The target was an archaeal adenylate kinase, an enzyme that transfers phosphate between adenine nucleotides. Its binding site was largely helical, with a hydrophobic patch bordered by charged side chains. All outcomes here are predictions drawn from modelled complexes, and neither structures nor binding were measured.

Target sequence: MRAVIVGAPGAGKTSVAKGLERFGWKLVTFGTVMFEIAKEMGVKHRDEMRTLIRGEDYKRLQEEAASRIASMEGNVLVDTHCSILKPEGYYPGLPIGVLKKLSPDAIVVVEASPEDIEKRREKDRGERTREGDPVEHQKINRYFAVAYSAISGAPVSFVTNEQGKLEETVGRVANILKAVRSNG

Starting binder, a 70-residue minibinder: MSSKSEKKKRKRKKRYFEEIEKELKKYGYKDEEKEDIKDFLFDMLEEIPEDNIEEEEELVDFLKNFVRRR

The predicted pose of the binder on its target:
């Protein structure tokens, strides 16, 4: 079974994902697989590395990473981003070609509580950082996650990770994934 | 993630881009090439977990070596 875990920056997604390892989930970081492929290209295929850096093959890098992850055996938990904010707007973390190759059985979105995300927005004080509005980003991630669910057929769930309650959150995600496995 | 941890992350990422910019200038890259390399660094850093500092640094070193070959 292959599950995707995503979440807003600062929501504790990676800590939740690491906590799931004791429930038999092999944690795989999408970016680590991408970087391994990029290193292979840099050694074997220098001209392809130049094309990759120019952005022409970046989607192919993502798709190759998805294919490698999809070939892994056992229960795989994929740690990645739901969306990426750039100056021109929010981009999908799982473009349709990547999502189709990854073919997840479940999508779990880890969220910050309304109180925690609002505190973060107040700290940023609008444009003090160039990272955008964290309240907006968390909302946008819900829309992307629903689209990923509609395209893949995988169920989507939203789990709040409150400060100081990491173990409760890990337990809730473990139960969600167990339920998906039992119905699949 | 606390606001203190977020500040450390921002400082760390700013340092990575300054390091890459320094290498790009040293090896005479054109502005267009510099932007491509910085965009690639940004995209790859977004895929690395926020607490995996070792992998971030490995990525930066990988790109420095790529830059130095020119």
């Amino acid at each position: 079974m292959r599950a995707v875990i995503v979440g807003a920056p600062g929501a504790g997604k990676t800590s939740v994902a690491k906590g799931l390892e004791r429930f038999g989930w092999k944690l795989v970081t999408f970016g680590t697989v991408m970087f391994e492929i990029a290193k292979e290209m840099g050694v074997k295929h220098r001209d392809e590395m130049r094309t990759l850096i120019r952005g022409e093959d970046y989607k192919r890098l993502q798709e190759e990473a998805a294919s490698r992850i999809a070939s892994m055996e056992g229960n795989v938990l994929v740690d990645t981003h739901c969306s990426i904010l750039k100056p021109e707007g929010y981009y999908p973390g799982l473009p349709i070609g990547v999502l189709k190759k990854l073919s997840p059985d479940a999508i779990v979105v880890v969220e910050a509580s309304p109180e925690d995300i609002e505190k973060r927005r107040e700290k940023d004080r609008g444009e003090r950082t160039r990272e955008g509005d964290p309240v907006e980003h968390q909302k946008i991630n819900r829309y992307f996650a629903v689209a990923y669910s509609a395209i893949s057929g995988a169920p989507v769930s939203f789990v709040t990770n409150e400060q100081g309650k990491l173990e409760e959150t890990v337990g809730r995600v473990a139960n969600i994934l167990k339920a998906v496995r039992s119905n699949g | 993630m606390s606001s203190k941890s977020e500040k450390k992350k921002r400082k760390r990422k700013k340092r990575y881009f300054e390091e890459i910019e320094k290498e790009l200038k040293k090896y005479g890259y054109k502005d267009e090439e510099k932007e491509d390399i910085k965009d690639f660094l940004f995209d790859m850093l977004e895929e690395i977990p926020e607490d995996n500092i070792e992998e971030e640094e490995e990525l930066v070193d990988f790109l420095k070596n790529f830059v130095r070959r020119r």

The binder's second and third helices covered the target's Met34, Phe35, Met49, Leu52, Ile53 and Tyr58, while its first helix reached toward the target's Lys123, Asp124 and Glu131. This design was the first lead, and each variant was built on and compared with the current lead.

## Variant 1: I37V, M44I, F62M and L63F

The binder's Ile37 rested on the target's Ile53, Met44 on Met34 and Phe35, and Phe62 on Phe35, Lys39 and Met49, while Leu63 grazed Ile53. The predicted effect of these replacements was strongly unfavorable for binding.

Val37 kept its contact, but Ile44 lost the target's Phe35, Met62 exchanged Met49 for Ala38, and Phe63 found no steady partner. Thinner hydrophobic packing may explain the result, though no single replacement could be blamed.

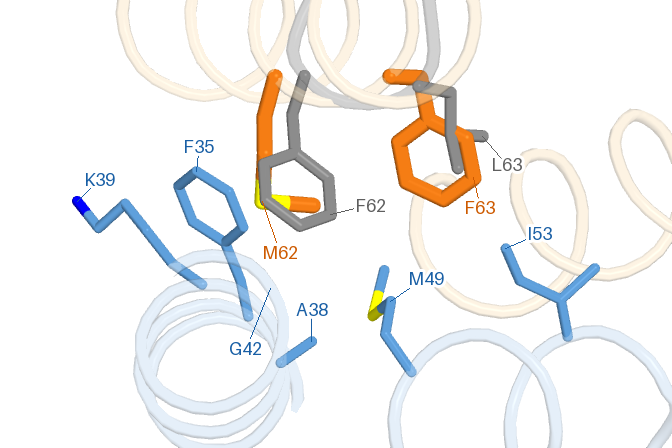
F62M and L63F near the target's Phe35, Met49 and Ile53, with old side chains gray, new ones orange and target residues blue. These views use one predicted model apiece and draw its polar contacts as dashes; only those that persist from model to model count as bonds in the text.

## Variant 2: E47I

The binder's Glu47 lay against the target's Met34 and hydrogen-bonded to Thr80. Next to the current lead, the E47I variant was predicted to bind worse.

Ile47 touched the target's Gly31 and Met34 but lacked the Thr80 bond. A branched, nonpolar side chain probably suited this partly polar spot less well than a flexible glutamate.

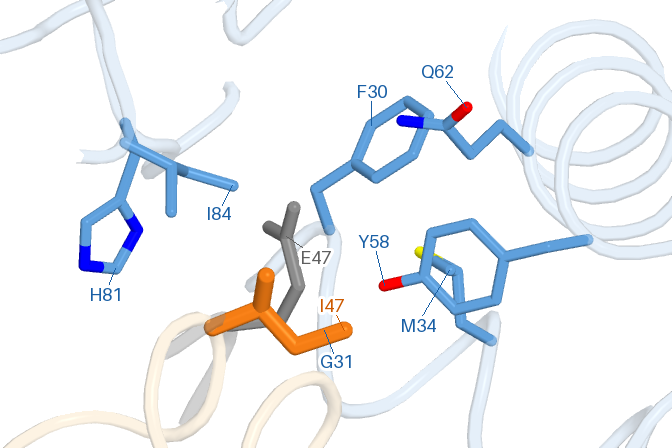
E47I beside the target's Gly31, Met34 and His81.

## Variant 3: D43V, E46L, E47H and F66N

The binder's Asp43 met the target's Tyr58 and formed a salt bridge with Lys86, Glu46 met His81 and Ile84, and Glu47 met Met34 and Thr80. Its Phe66 covered the target's Met49, Arg50 and Ile53. These replacements left a much weaker predicted binder.

The complex was too uncertain to assign new contacts. Losing acidic groups and an aromatic ring together may have removed too much support.

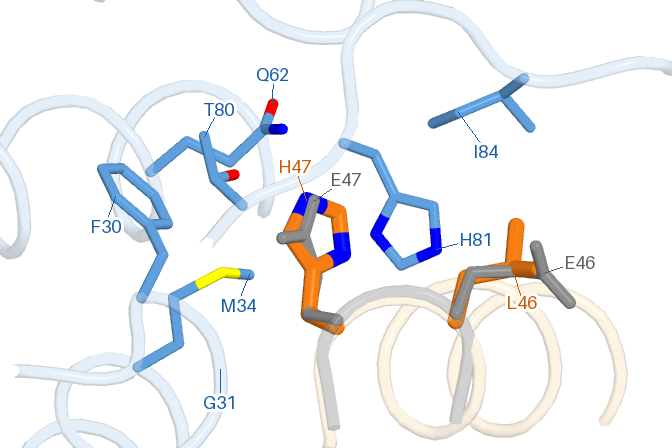
E47H and E46L near the target's Met34, Thr80, His81 and Ile84.

## Variant 4: I48L

Ile48, in the binder's loop between its second and third helices, only brushed the target's His81. In the model, I48L appeared to make the design better at binding, and it became the current lead.

Leu48 settled against the target's Gly31. Leucine branches farther from the backbone than isoleucine, which probably helped it reach the surface left open by glycine.

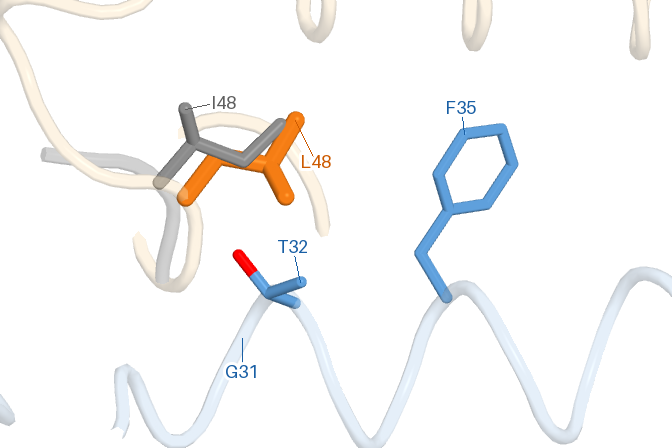
I48L beside the target's Gly31, Thr32 and Phe35.

## Variant 5: L59F

Leu59, on the binder's third helix, leaned on the target's Phe35. The computed effect of L59F was neutral for binding, and the lead stood.

Phe59 met the same partner, suggesting that either sizeable nonpolar side chain could cover that ring.

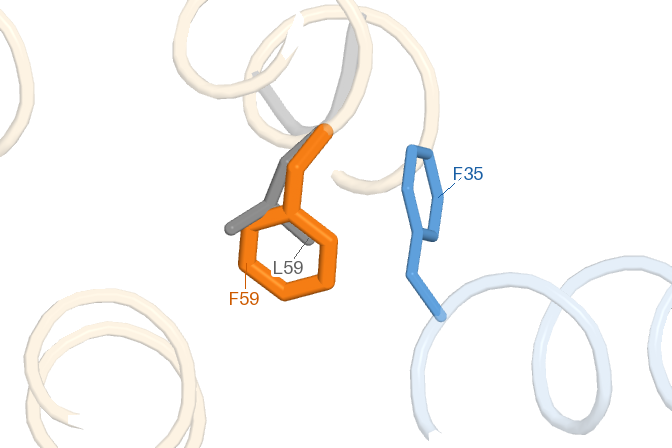
L59F against the target's Phe35.

## Variant 6: K7V

Lys7, on the binder's first helix, barely reached the target's Glu127. The K7V variant was predicted to bind about as well as the current lead and was not kept.

Val7 only skimmed the target's Lys123 and Glu127, so the lysine's charge had probably contributed little.

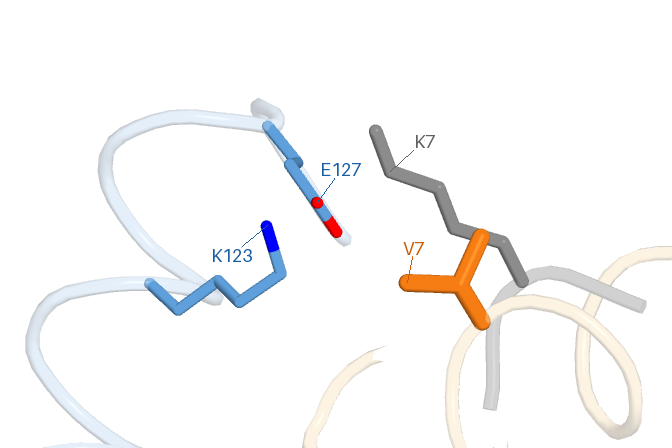
K7V near the target's Lys123 and Glu127.

## Variant 7: F62V

In the current lead, the binder's Phe62 spanned the target's Phe35, Ala38, Lys39, Gly42 and Met49. F62V left a weaker binder in the prediction.

Val62 retained only the target's Phe35 and Lys39. It was probably too short to bridge across to Met49 as the ring had.

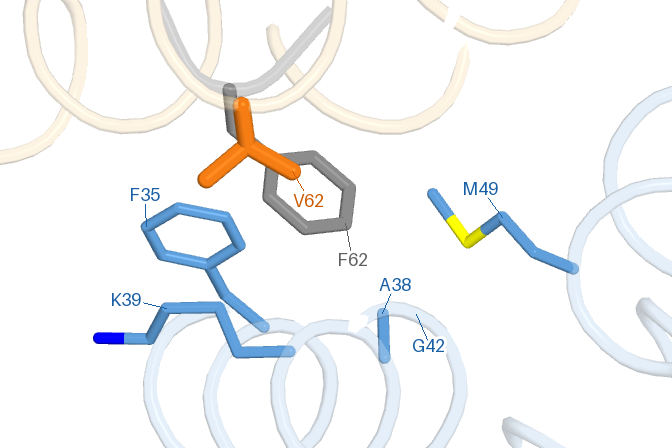
F62V among the target's Phe35, Ala38, Lys39, Gly42 and Met49.

## Variant 8: L24A, L59F, F66Y and R69S

The binder's Leu24 had no steady target contact, and Leu59 touched the target's Phe35. Its Phe66 lay on the target's Arg46, Met49, Arg50 and Ile53, and its Arg69 made a backbone hydrogen bond to Arg46 while bringing like charges together. In the model, this set appeared to improve binding, and all four replacements entered the current lead.

Ala24 stayed off the interface, Phe59 kept the target's Phe35, Tyr66 kept its partners except Arg50, and Ser69 hydrogen-bonded to Arg46. The binder's Arg10 also gained a hydrogen bond to the target's Thr129. Since L59F alone had been neutral, the gain probably involved the other replacements, but none was isolated.

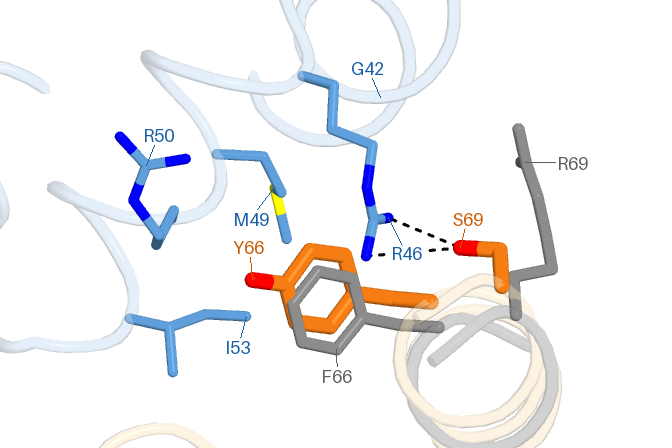
F66Y and R69S near the target's Arg46, Met49, Arg50 and Ile53.

## Variant 9: F59T

The binder's Phe59 sat against the target's Phe35. The predicted effect of F59T was highly unfavorable for binding.

Thr59 still touched that ring, but the binder's Glu55 lost it, and the binder's Asp51 lost its salt bridge to the target's Lys18. A small, polar side chain likely covered Phe35 poorly.

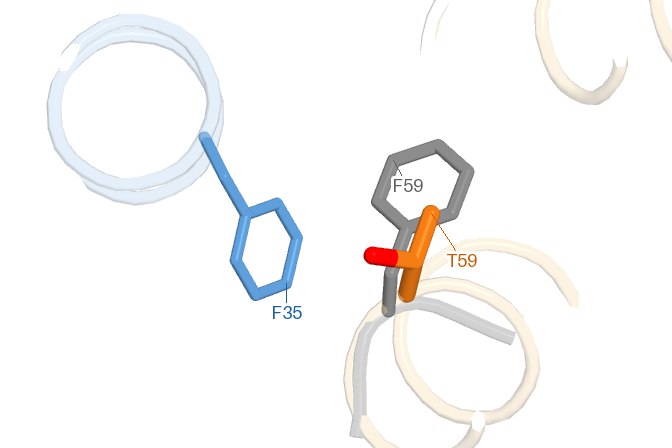
F59T against the target's Phe35.

## Variant 10: F59Y

This replacement added a hydroxyl to the binder's Phe59, again facing the target's Phe35. Compared with the current lead, the F59Y variant was expected to bind far worse.

Tyr59 kept the same partner, so the contacts did not explain so large a drop. Burying an unpaired hydroxyl could be costly, which would fit leucine and phenylalanine both outperforming polar alternatives here.

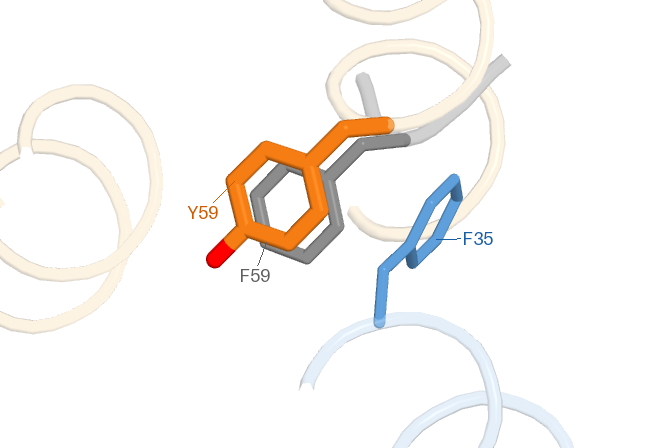
F59Y against the target's Phe35.

## Variant 11: E6D

The binder's Glu6 lay near the like charges of the target's Asp124 and Glu131. E6D left an about equally good predicted binder, and the lead was unchanged.

The shorter Asp6 formed a salt bridge with the target's Arg120. Such a pairing at the rim may be worth little when water competes for both charges.

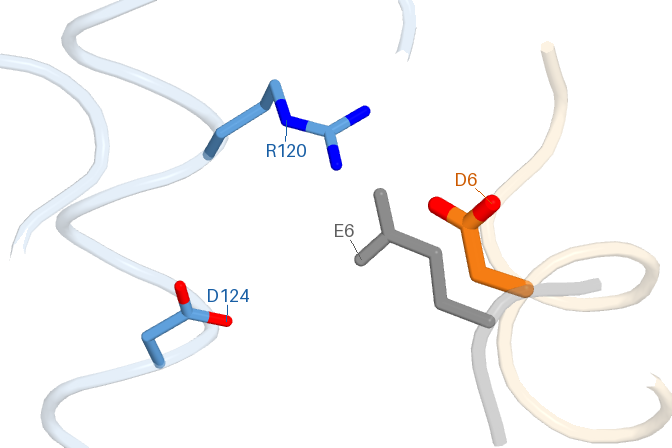
E6D near the target's Arg120 and Asp124.

## Variant 12: E6A, F42A, E47V and R70S

The binder's Glu6 sat near the target's Asp124 and Glu131, Phe42 rested on Lys86, and Arg70 grazed Arg46. Its Glu47 touched the target's Met34 and shared a backbone hydrogen bond with Gly31. As modelled, the combination appeared worse at binding.

Ala6 and Ala42 had no steady partners, and Ser70 remained marginal. Val47 kept the backbone bond and touched the target's Gly31 but lost Met34. The result echoed E47I, although removing the Phe42 ring or the other changes could also have contributed.

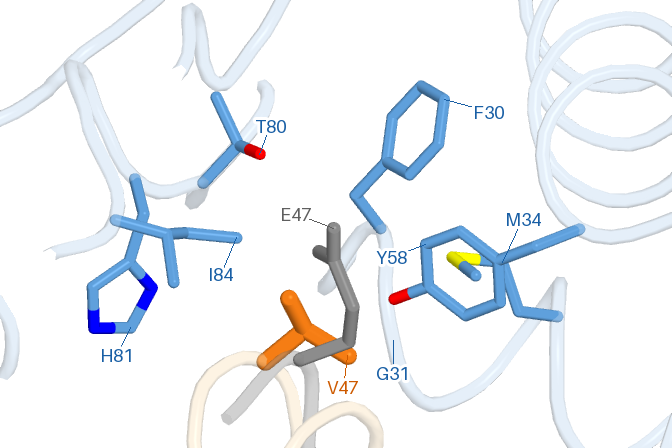
E47V near the target's Gly31, Met34 and Thr80.

## Variant 13: F40Y, E46Q, F62M and L63D

The binder's Phe40 nestled among the target's Met49, Leu52, Ile53 and Tyr58, and Glu46 met His81 and Ile84. Its Phe62 covered the target's Phe35, Ala38, Lys39 and Met49, while Leu63 brushed Ile53. The computed effect on binding was strongly unfavorable.

No reliable arrangement of the complex emerged. Adding a hydroxyl and a charge around the hydrophobic patch while removing a ring was a plausible cause, but the effects could not be separated.

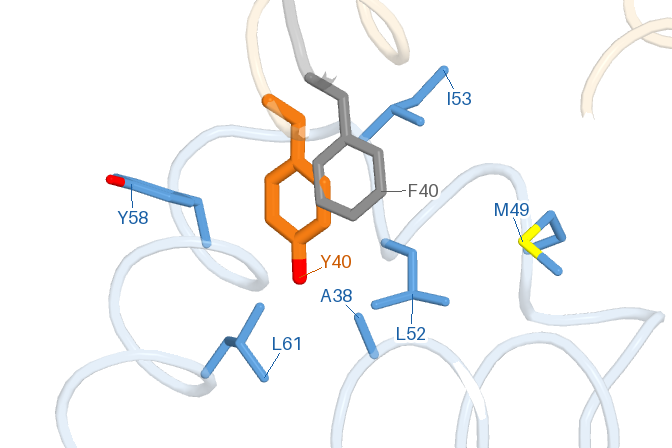
F40Y near the target's Met49, Leu52, Ile53 and Tyr58.

## Variant 14: K7L, F40Y, E50L and E55M

The binder's Lys7 and Glu50 barely reached the target's Glu127 and Pro9, respectively, and Phe40 occupied the hydrophobic patch. Its Glu55 lay on the target's Thr32 and Phe35, hydrogen-bonding to Thr32. Against the current lead, this variant was predicted to bind much worse.

Leu7 had no steady contact, Leu50 grazed the target's Thr14, and Tyr40 kept the same neighbors. Met55 preserved the packing without the hydrogen bond, and the binder's Asp51 lost the target's Lys18. Those polar losses or a buried Tyr40 hydroxyl might have been responsible.

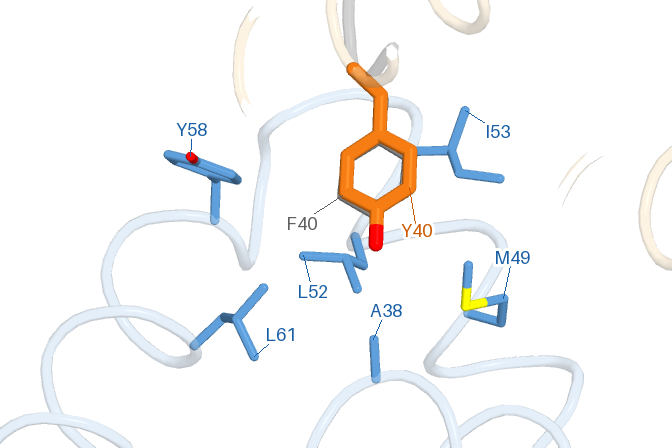
F40Y among the target's Ala38, Met49, Leu52, Ile53, Tyr58 and Leu61.

## Variant 15: S69K

The binder's Ser69 hydrogen-bonded to the target's Arg46. S69K left a binder of about the same predicted strength and was not adopted.

Lys69 gave up that bond and placed a positive charge near the arginine. This tolerance suggested that charge relief at position 69 was not the main source of variant 8's gain.

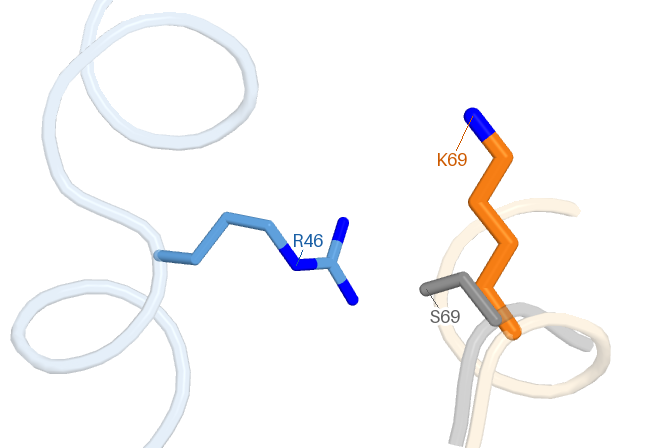
S69K beside the target's Arg46.

## Variant 16: L48I

The binder's Leu48 now lay against the target's Gly31 and Phe35. In the model, L48I appeared to leave the design worse at binding.

Ile48 barely reached Gly31 and lost Phe35. This mirrored variant 4 and supported the inference that side-chain shape mattered here, since the two residues are the same size.

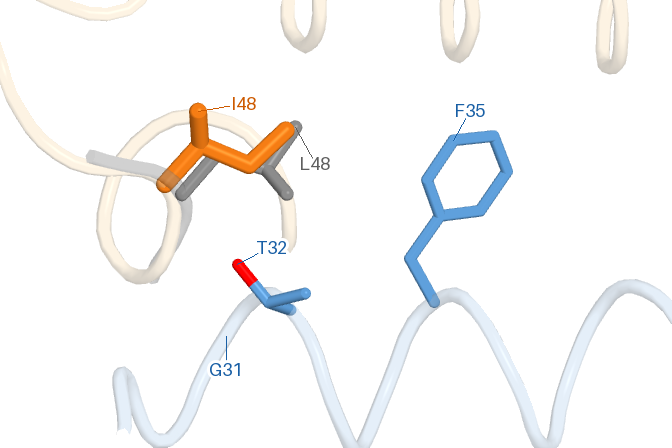
L48I beside the target's Gly31, Thr32 and Phe35.

## Variant 17: M1L

The binder's Met1 had no steady target contact in the current lead. The predicted effect of M1L was neutral for binding, so it was not retained.

Leu1 touched the target's Ala11, but a contact from a probably mobile chain end seemed to add little. The bond from the binder's Arg10 to the target's Thr129 disappeared, as it had with S69K, suggesting that it was dispensable.

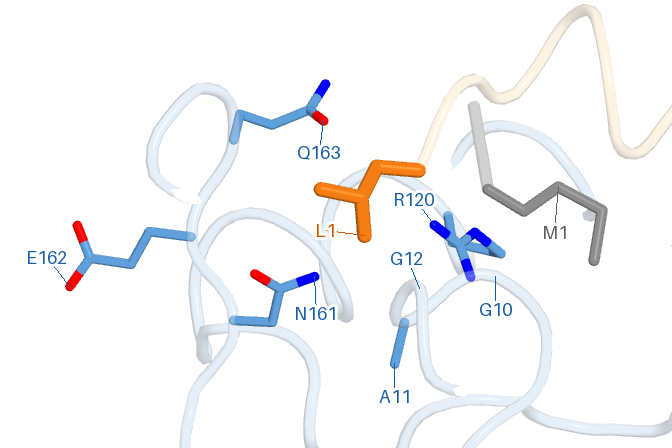
M1L near the target's Gly10, Ala11 and Gly12, with the old binder laid onto the new pose.

## The final design

Variant 8 was the best overall, carrying L24A, I48L, L59F, F66Y and R69S. It was predicted to bind far better than the starting design, with a confidently modelled interface.

Final binder: MSSKSEKKKRKRKKRYFEEIEKEAKKYGYKDEEKEDIKDFLFDMLEELPEDNIEEEEEFVDFLKNYVRSR

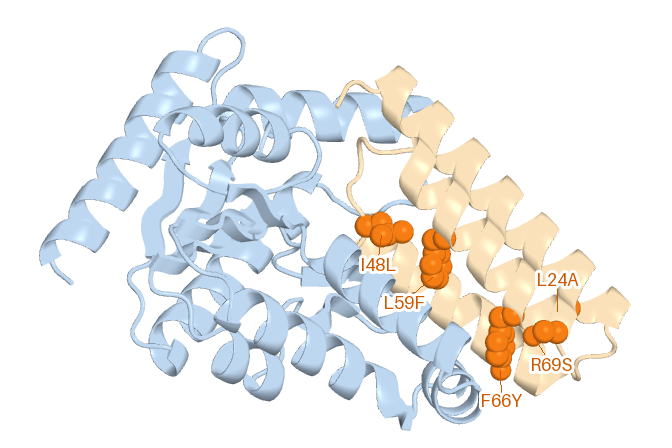
The whole final complex, with the target pale blue, the binder pale orange and side chains that differ from the start as orange spheres.

## What this target wants

The predictions favored close nonpolar packing around the target's Phe35. On the binder, that meant leucine rather than isoleucine at 48, phenylalanine or leucine at 59, and phenylalanine at 62 reaching across to the target's Met49. The binder's Phe40, Met44 and an aromatic residue at 66 completed the hydrophobic cover, although these were changed only in combinations.

Around that core, the predictions favored keeping the binder's Glu47. Its Asp43, Asp51 and Glu55 paired with the target's Lys86, Lys18 and Thr32, but their individual value remained untested. Binder positions 1, 6, 7 and 69 tolerated the single replacements tried, with no clear predicted gain.

The changes to avoid, according to the predictions, were threonine or tyrosine at binder position 59, valine at 62, and isoleucine at 47 or 48. Tyrosine at 40 and methionine at 62 also deserved caution, having appeared only in combinations predicted to bind far worse.